# Shaping a minibinder against a 2OG-Fe(II) oxygenase

An arginine on one of the target's helices offers hydrogen bonds to a binder's backbone, amid a site made of helix, strand and loop. The target is a 2OG-Fe(II) oxygenase superfamily domain containing protein from Kyanoviridae, and the binder is a 94-residue helical miniprotein. All structures and binding changes here are computed, not measured at the bench.

Target: MICEIDLLNDEQISHITQYFKYLTFEDGTKSNLDANKVCQTVFDGPGNLDLNMYCRDIIANKLPFTASIISQIYFVKYDVGGMYDNHYDANPCGGVRSDYSMTCFLNDDYDGGELVIENERSIKLSKGKAVIYPGNLLHRVNEVKCGRRDVFVCWIEV

Starting binder: SEIEQMIKFLEDFGERRLDKIKVTAKEKAEIKEIIKEILEVIEKVKKMPPKEQEKKLKEIKRLLNLIVILYLSKKAKKILDQVKAELKELKKQL

A model of the two together, with the target as the first chain:
């Protein structure tokens, strides 16, 4: 089941994005040679813990099903040229069974950067929307050609 | 500093957020004891040389990530068992 939801309103997007610029991002190639993403942390800086709990609370109230565990939130940016080749997520991922993966789009003023699932479904949502899909599906992020793709991701155990 | 933020998180969690988690009274007491043990570990780590401190702080950060997951979890027992196991291993290194 691939599901799209309205996750964040404008106020919530604004709150998250003002913190996003203060996050410490690592080069994604340090942890995965096929990725040009930046690492996220839960406890870097005064706001990161609060931001993580803020996002997870919103998710818990908006999911169309009951979740047993929602993973920590991973904030990810893709600059121009950023991409992530076809892969499967680990199971478990971050200590959580990856029954579902979620990607929430924090902006939409970029070109490229589509999330492609099973080489078939190309997904690029408006800011504040999220896609939920089975955690065992092949997926990639197409190259960002202009702007910057800002998202957060997590895994959900039911 | 990172250590100060960890201490603030643990104290806030134990004092304010714990009452908002759907867990049994027994589990609440268990969480409070785990928080106390982690705070004691942090005090020992603060006294270590910087390189050893950095290594141990990564392990402590992993424990705190598990506590973050606990906040909205319906599988508190599973997460608590994992925290206790990892904390036991960390304490062996001190």
């Amino acid at each position: 089941m691939i599901c799209e939801i309205d996750l964040l309103n404008d106020e919530q997007i604004s709150h998250i994005t003002q913190y996003f610029k203060y996050l410490t991002f690592e080069d994604g190639t340090k942890s995965n040679l096929d990725a040009n993403k930046v690492c996220q942390t839960v406890f870097d800086g005064p706001g990161n813990l609060d931001l993580n709990m803020y996002c997870r609370d919103i998710i818990a109230n908006k999911l169309p099903f009951t979740a047993s565990i929602i993973s920590q939130i991973y904030f990810v940016k893709y600059d121009v040229g950023g991409m992530y080749d076809n892969h499967y997520d680990a199971n478990p991922c971050g200590g959580v069974r990856s029954d579902y993966s979620m990607t929430c789009f924090l902006n939409d003023d970029y070109d490229g950067g589509e999330l492609v699932i099973e080489n078939e479904r190309s997904i690029k949502l408006s800011k504040g929307k999220a896609v939920i899909y089975p955690g065992n599906l092949l997926h990639r992020v197409n190259e960002v050609k202009c702007g910057r793709r800002d998202v957060f991701v997590c895994w959900i155990e039911v | 500093s990172e250590i100060e933020q960890m201490i603030k998180f643990l104290e806030d969690f134990g004092e304010r957020r714990l009452d908002k988690i759907k867990v049994t009274a027994k589990e609440k007491a268990e969480i409070k004891e785990i928080i106390k043990e982690i705070l004691e570990v942090i005090e020992k780590v603060k006294k270590m040389p910087p390189k050893e401190q950095e290594k141990k702080l990564k392990e402590i950060k992993r424990l705190l990530n598990l506590i973050v997951i606990l906040y909205l979890s319906k599988k508190a027992k599973k997460i608590l068992d994992q925290v206790k196991a990892e904390l036991k291993e960390l304490k062996k290194q001190l």

Each mutant is compared with the template, the best design so far. Replacements are always in the binder.

## Around the target's Arg56 and Met53

What do Leu64→Val and Ile69→Trp do in helix 3? Prediction: the mutant is a poorer predicted binder, with no reliable pose. Leu64 has no steady contact, while the binder's Ile69 backbone hydrogen-bonds to the target's Arg56. Tryptophan may crowd that bond, though valine could share the blame.

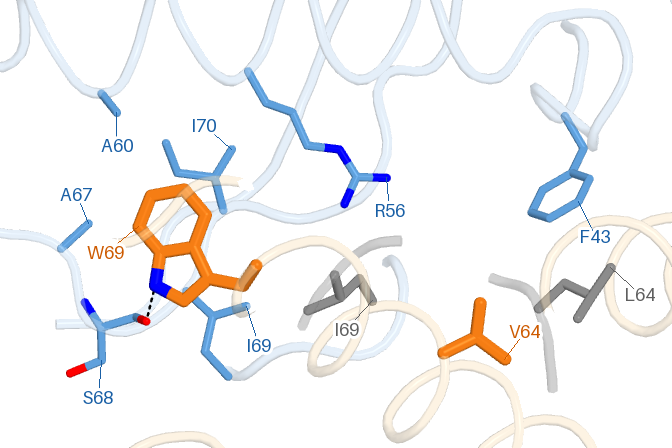
Ile69→Trp and Leu64→Val near the target's Arg56, Ala60 and Ile70, with old side chains gray, new ones orange and target residues blue. Each close-up shows one of several predicted models, with close polar atoms joined by dashes; some don't hold up in repeat predictions, and the text doesn't count them.

How about Phe9→Met in helix 1, Asn65→Leu in helix 3, Lys74→Tyr in the following loop and Ile79→Leu in helix 4? Prediction: this mutant comes out behind. The original residues touch the target's Leu49, Gln72, Thr66 and Ser68, and Ile69, respectively. With the new pose uncertain, no single cause emerges.

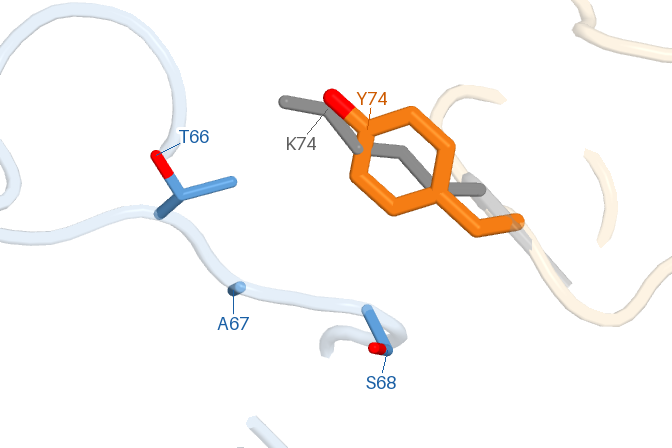
Lys74→Tyr beside the target's Thr66, Ala67 and Ser68.

What does Tyr71→Gln do alone in the loop? Prediction: it is expected to be a weaker binder. Tyrosine rests on the target's Met53, and the mutant has no dependable pose. This template may need the ring to cover that nonpolar side chain.

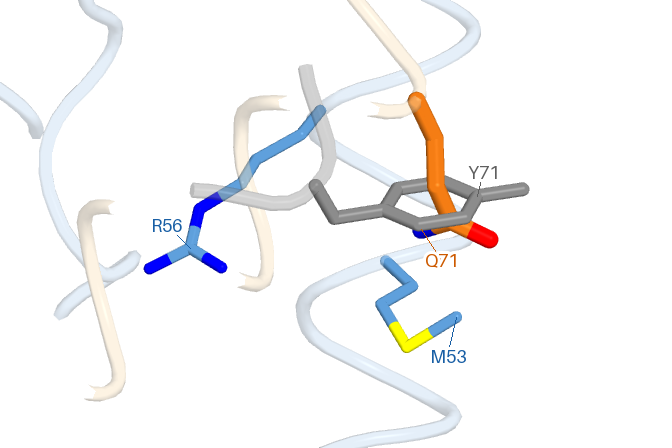
Tyr71→Gln beside the target's Met53 and Arg56.

And Ile69→Met? Prediction: it comes out about level, so the template stays. Methionine keeps the backbone bond to Arg56 and reaches the target's Ile69 and Ser71. A flexible chain seems to fit, but its extra contacts bring no evident gain.

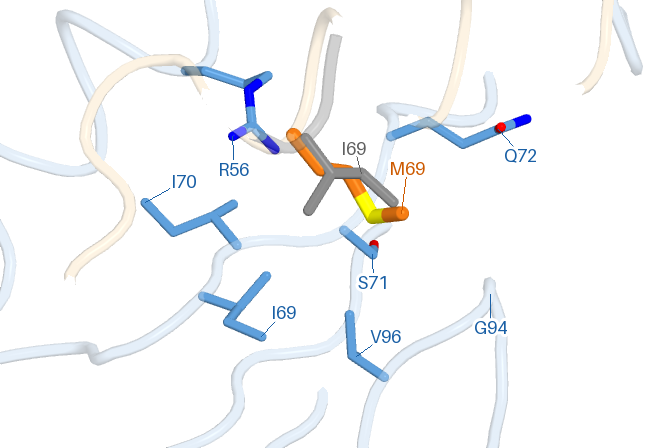
Ile69→Met near the target's Arg56, Ile69 and Ser71.

## The target's Asp44 to Leu49 stretch and its neighbours

What happens with Lys61→Ile in helix 3? Prediction: the mutant is a far better predicted binder and becomes the template. Lysine only grazes the target's Asp44, whereas isoleucine lies against Gly45 and Pro46. The binder's Gln5 now meets Pro46 too. Glycine and proline offer an uncharged surface, which plausibly suits a hydrocarbon side chain better than a charged one.

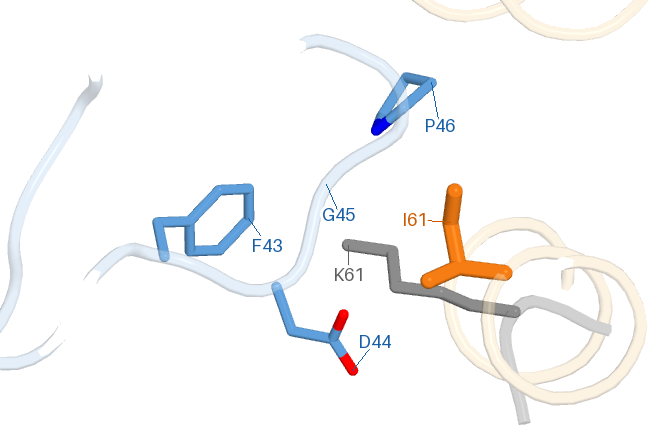
Lys61→Ile beside the target's Asp44, Gly45 and Pro46.

What of Glu2→Asp, Met6→Gly and Phe9→Leu in helix 1, with Val68→Ile in helix 3? Prediction: the mutant falls far behind and has no convincing pose. In the template, Glu2 and Met6 touch the target's Pro46, Phe9 touches Leu49, and Val68 sits against Asn52, Met53 and Arg56. Shorter side chains may uncover the first patch, glycine may loosen the helix, and isoleucine may crowd the second patch.

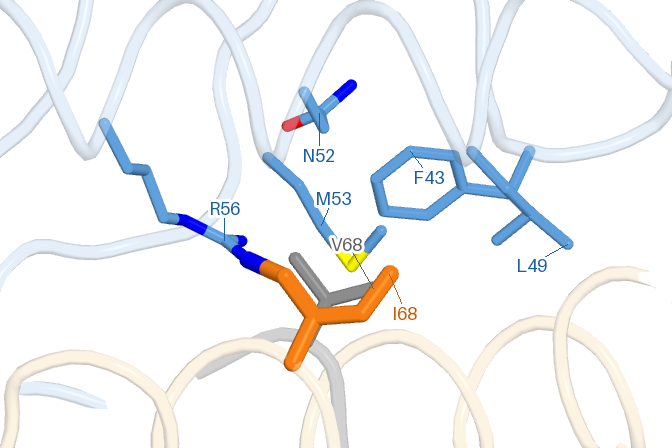
Val68→Ile among the target's Leu49, Asn52, Met53 and Arg56.

How do Asn65→Phe, Tyr71→Gln, Lys74→Arg and, in helix 4, Lys77→Gln fare together? Prediction: the mutant comes out ahead, and all four replacements enter the template. Phe65 gives up asparagine's hydrogen bond to the target's Asp44 but spreads across Asp44, Asn48, Leu49, Asn52 and Gln72. Gln71 hydrogen-bonds to the Met53 backbone and, through its own backbone, to Arg56. Arg74 adds a bond to the Ala67 backbone, while position 77 has no steady contact before or after.

The broad ring is a tempting explanation, but no replacement can claim the credit. Gln71 lost on its own earlier, so either its setting matters or its companions outweigh its cost.

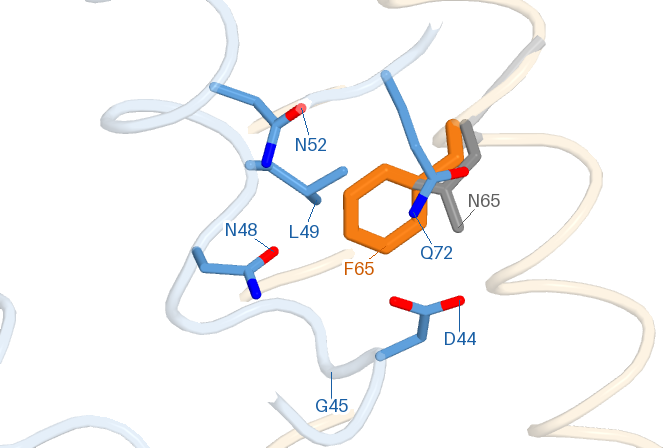
Asn65→Phe among the target's Asp44, Asn48, Leu49, Asn52 and Gln72.

What follows from Phe9→Tyr and Arg17→Glu in helix 1, plus Phe65→Met and the loop's Lys75→Leu? Prediction: a much weaker binder is expected, and its placement is uncertain. The binder's Arg17 and Lys75 form salt bridges with the target's Asp50 and Glu157. Both replacements remove the positive partner, and glutamate could repel Asp50. Both phenylalanines on Leu49 also change, so charge may be only part of the story.

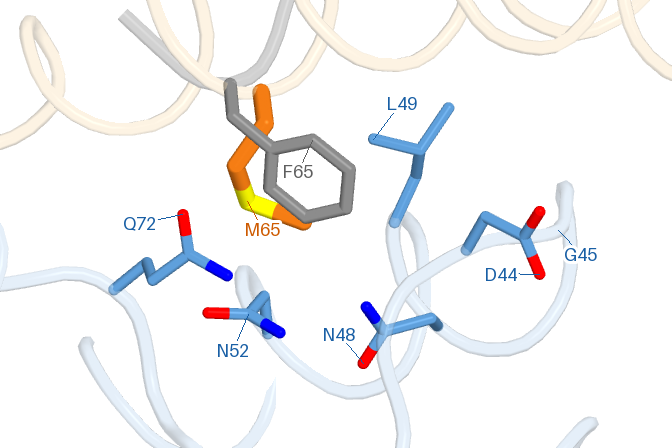
Phe65→Met near the target's Asp44, Leu49 and Gln72.

## Along the target's Thr66 to Ser71 segment

What do Ile69→Phe and Ile79→Met do? Prediction: the mutant is a far poorer predicted binder, without a settled pose. Ile79 hardly reaches the target's Ile69, while the binder's Ile69 holds its backbone bond to Arg56. Both aromatic residues tried at 69 appear in losing mutants, suggesting limited room, though neither is tested alone.

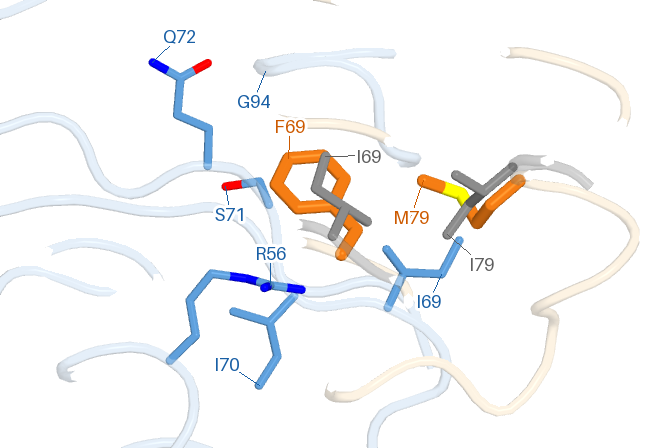
Ile69→Phe and Ile79→Met, with the target's Arg56, Ile69 and Ser71.

What about Arg74→Glu alone? Prediction: it comes out far behind, with no trustworthy pose. Arginine lies against the target's Thr66 and Ser68, bonds to the Ala67 backbone and pairs its own backbone with Ser68. Glutamate cannot donate a side-chain hydrogen bond, and it brings negative charge to a loop that approaches the target's Glu157. Either could explain why lysine and arginine serve better.

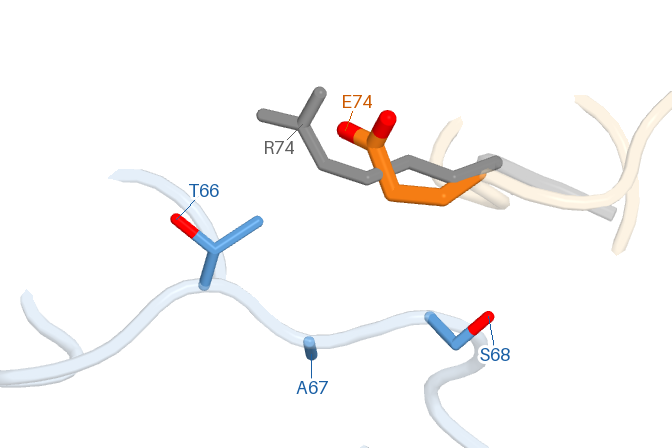
Arg74→Glu beside the target's Thr66, Ala67 and Ser68.

How do Glu2→Gln and Met6→Asp combine with Leu72→Phe and Ser73→Leu in the loop? Prediction: this is expected to be a much weaker binder, and its pose is unresolved. The template's Glu2 and Met6 touch the target's Pro46, Leu72 rests on Ala60, and Ser73 skims Ser68 and Ile69. Aspartate may be a poor partner for proline, and the bulkier loop may not fit.

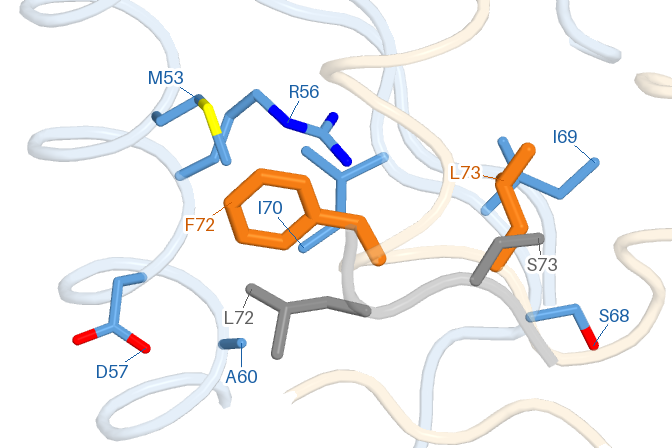
Leu72→Phe and Ser73→Leu, laid onto the template's pose near the target's Ala60, Ser68 and Ile69.

What about Phe13→Tyr in helix 1 with Ile69→Met, Leu72→Met and Ser73→Pro? Prediction: the mutant is a poorer predicted binder. Tyr13 keeps the contact with the target's Met53, Met69 adds packing on Arg56 and Ser71, and Met72 reaches Ile70 as well as Ala60. Pro73 has no steady contact, and the binder's Arg17 switches its salt bridge from Asp50 to Asp57. Proline might restrict the loop, but the contacts do not clearly explain the loss.

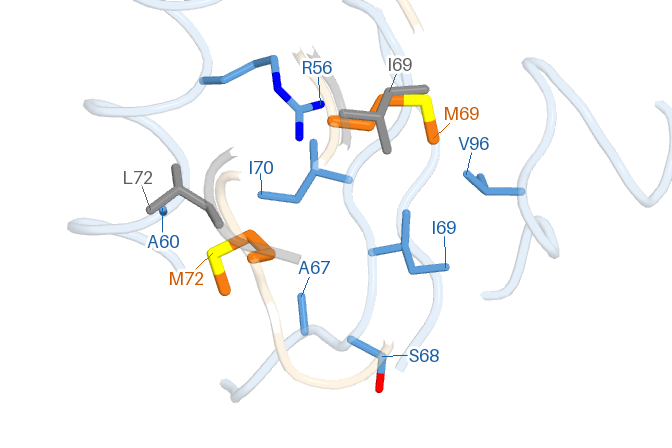
Ile69→Met and Leu72→Met near the target's Arg56, Ala60 and Ile70.

What comes of Phe13→Ile, Leu64→Asp, Arg74→Asn and, in helix 4, Lys78→Asp? Prediction: the mutant trails by a wide margin and finds no reliable pose. Phe13 and Leu64 cover the target's Met53 and Leu49, Arg74 bonds to Ala67, and Lys78 pairs with Glu157. The aspartates would put charge against a leucine and beside a like charge, both probably costly.

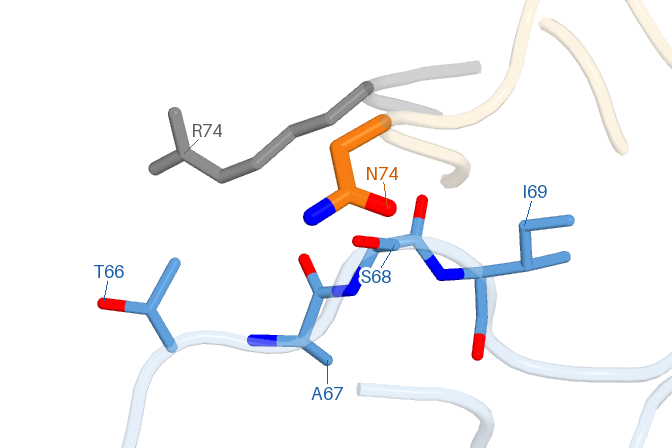
Arg74→Asn, laid onto the template's pose beside the target's Thr66, Ala67 and Ser68.

## The target's helix from Leu49 to Ala60

What do Arg17→Lys and Leu72→Gly do? Prediction: the mutant is expected to be a stronger binder and becomes the template. Lys17 preserves the salt bridge to the target's Asp50 and the contact with Met53. Gly72 largely gives up leucine's contact with Ala60, and Gln71 loses its bond to the Met53 backbone. Meanwhile the binder's Val68 gains packing on Leu49 and Asn52, and its Ile69 on Arg56. Glycine may let the loop and helix settle differently, though lysine could contribute too.

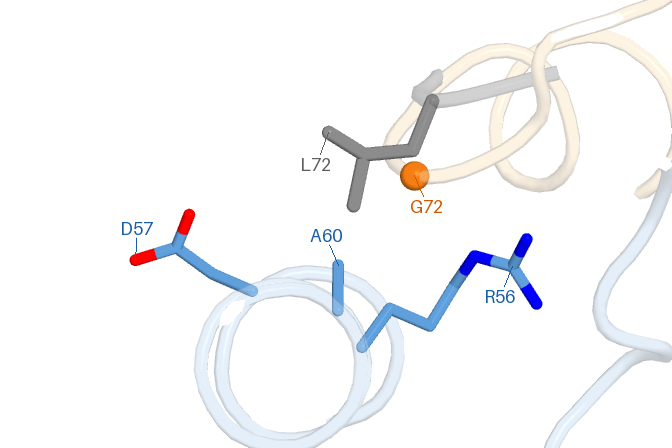
Leu72→Gly near the target's Arg56, Asp57 and Ala60.

And Gln5→Ser, Phe9→Tyr and Phe13→Val in helix 1, with Phe65→Lys? Prediction: the mutant comes out far behind. Tyr9 hydrogen-bonds to the target's Asp50 and Pro46 backbone, and Lys65 gains a salt bridge to Asp44 and a bond to Gln72. However, Tyr9 leaves Leu49 and Met53, Val13 moves from Met53 to Leu49, and the binder's Glu2, Ser5 and Ile61 all lose Pro46. The new polar bonds apparently cannot repay the lost packing.

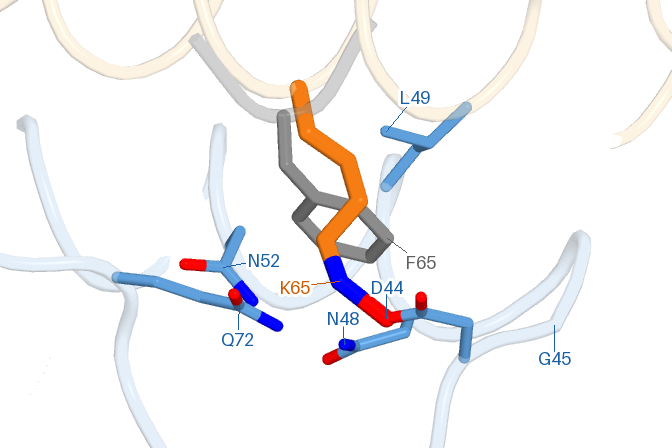
Phe65→Lys near the target's Asp44, Leu49 and Gln72.

## What this target wants

The best design, a far better predicted binder than the start, carries Arg17→Lys, Lys61→Ile, Asn65→Phe, Tyr71→Gln, Leu72→Gly, Lys74→Arg and Lys77→Gln.

Final binder: SEIEQMIKFLEDFGERKLDKIKVTAKEKAEIKEIIKEILEVIEKVKKMPPKEQEKKLKEIIRLLFLIVILQGSRKAQKILDQVKAELKELKKQL

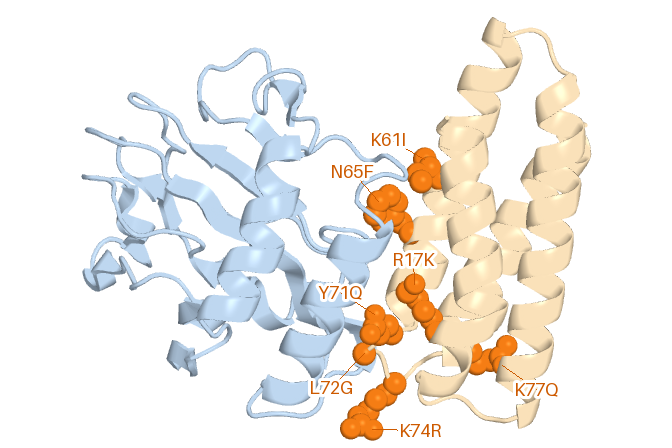
The final complex, with the target pale blue, the binder pale orange and side chains that differ from the start as orange spheres.

The predictions favor nonpolar cover over the target's Gly45, Pro46, Leu49 and Met53. Isoleucine at binder position 61 has the clearest support, accompanied by Met6, Leu64, Val68 and phenylalanines at 9, 13 and 65. The target's Arg56 bonds to the binder backbone at 68, 69 and 71, with isoleucine or methionine tolerated at 69 and glycine acceptable at 72.

They also favor positive side chains at binder position 17 for the target's Asp50, at 75 and 78 for Glu157, and at 74, where the backbone pairs with Ser68. Glutamate at 74 is the clearest thing to avoid. Evidence from combined replacements also argues against aromatic rings at 69, a bulkier loop at 72 and 73, acids facing the target's acids, and trading nonpolar packing for polar bonds.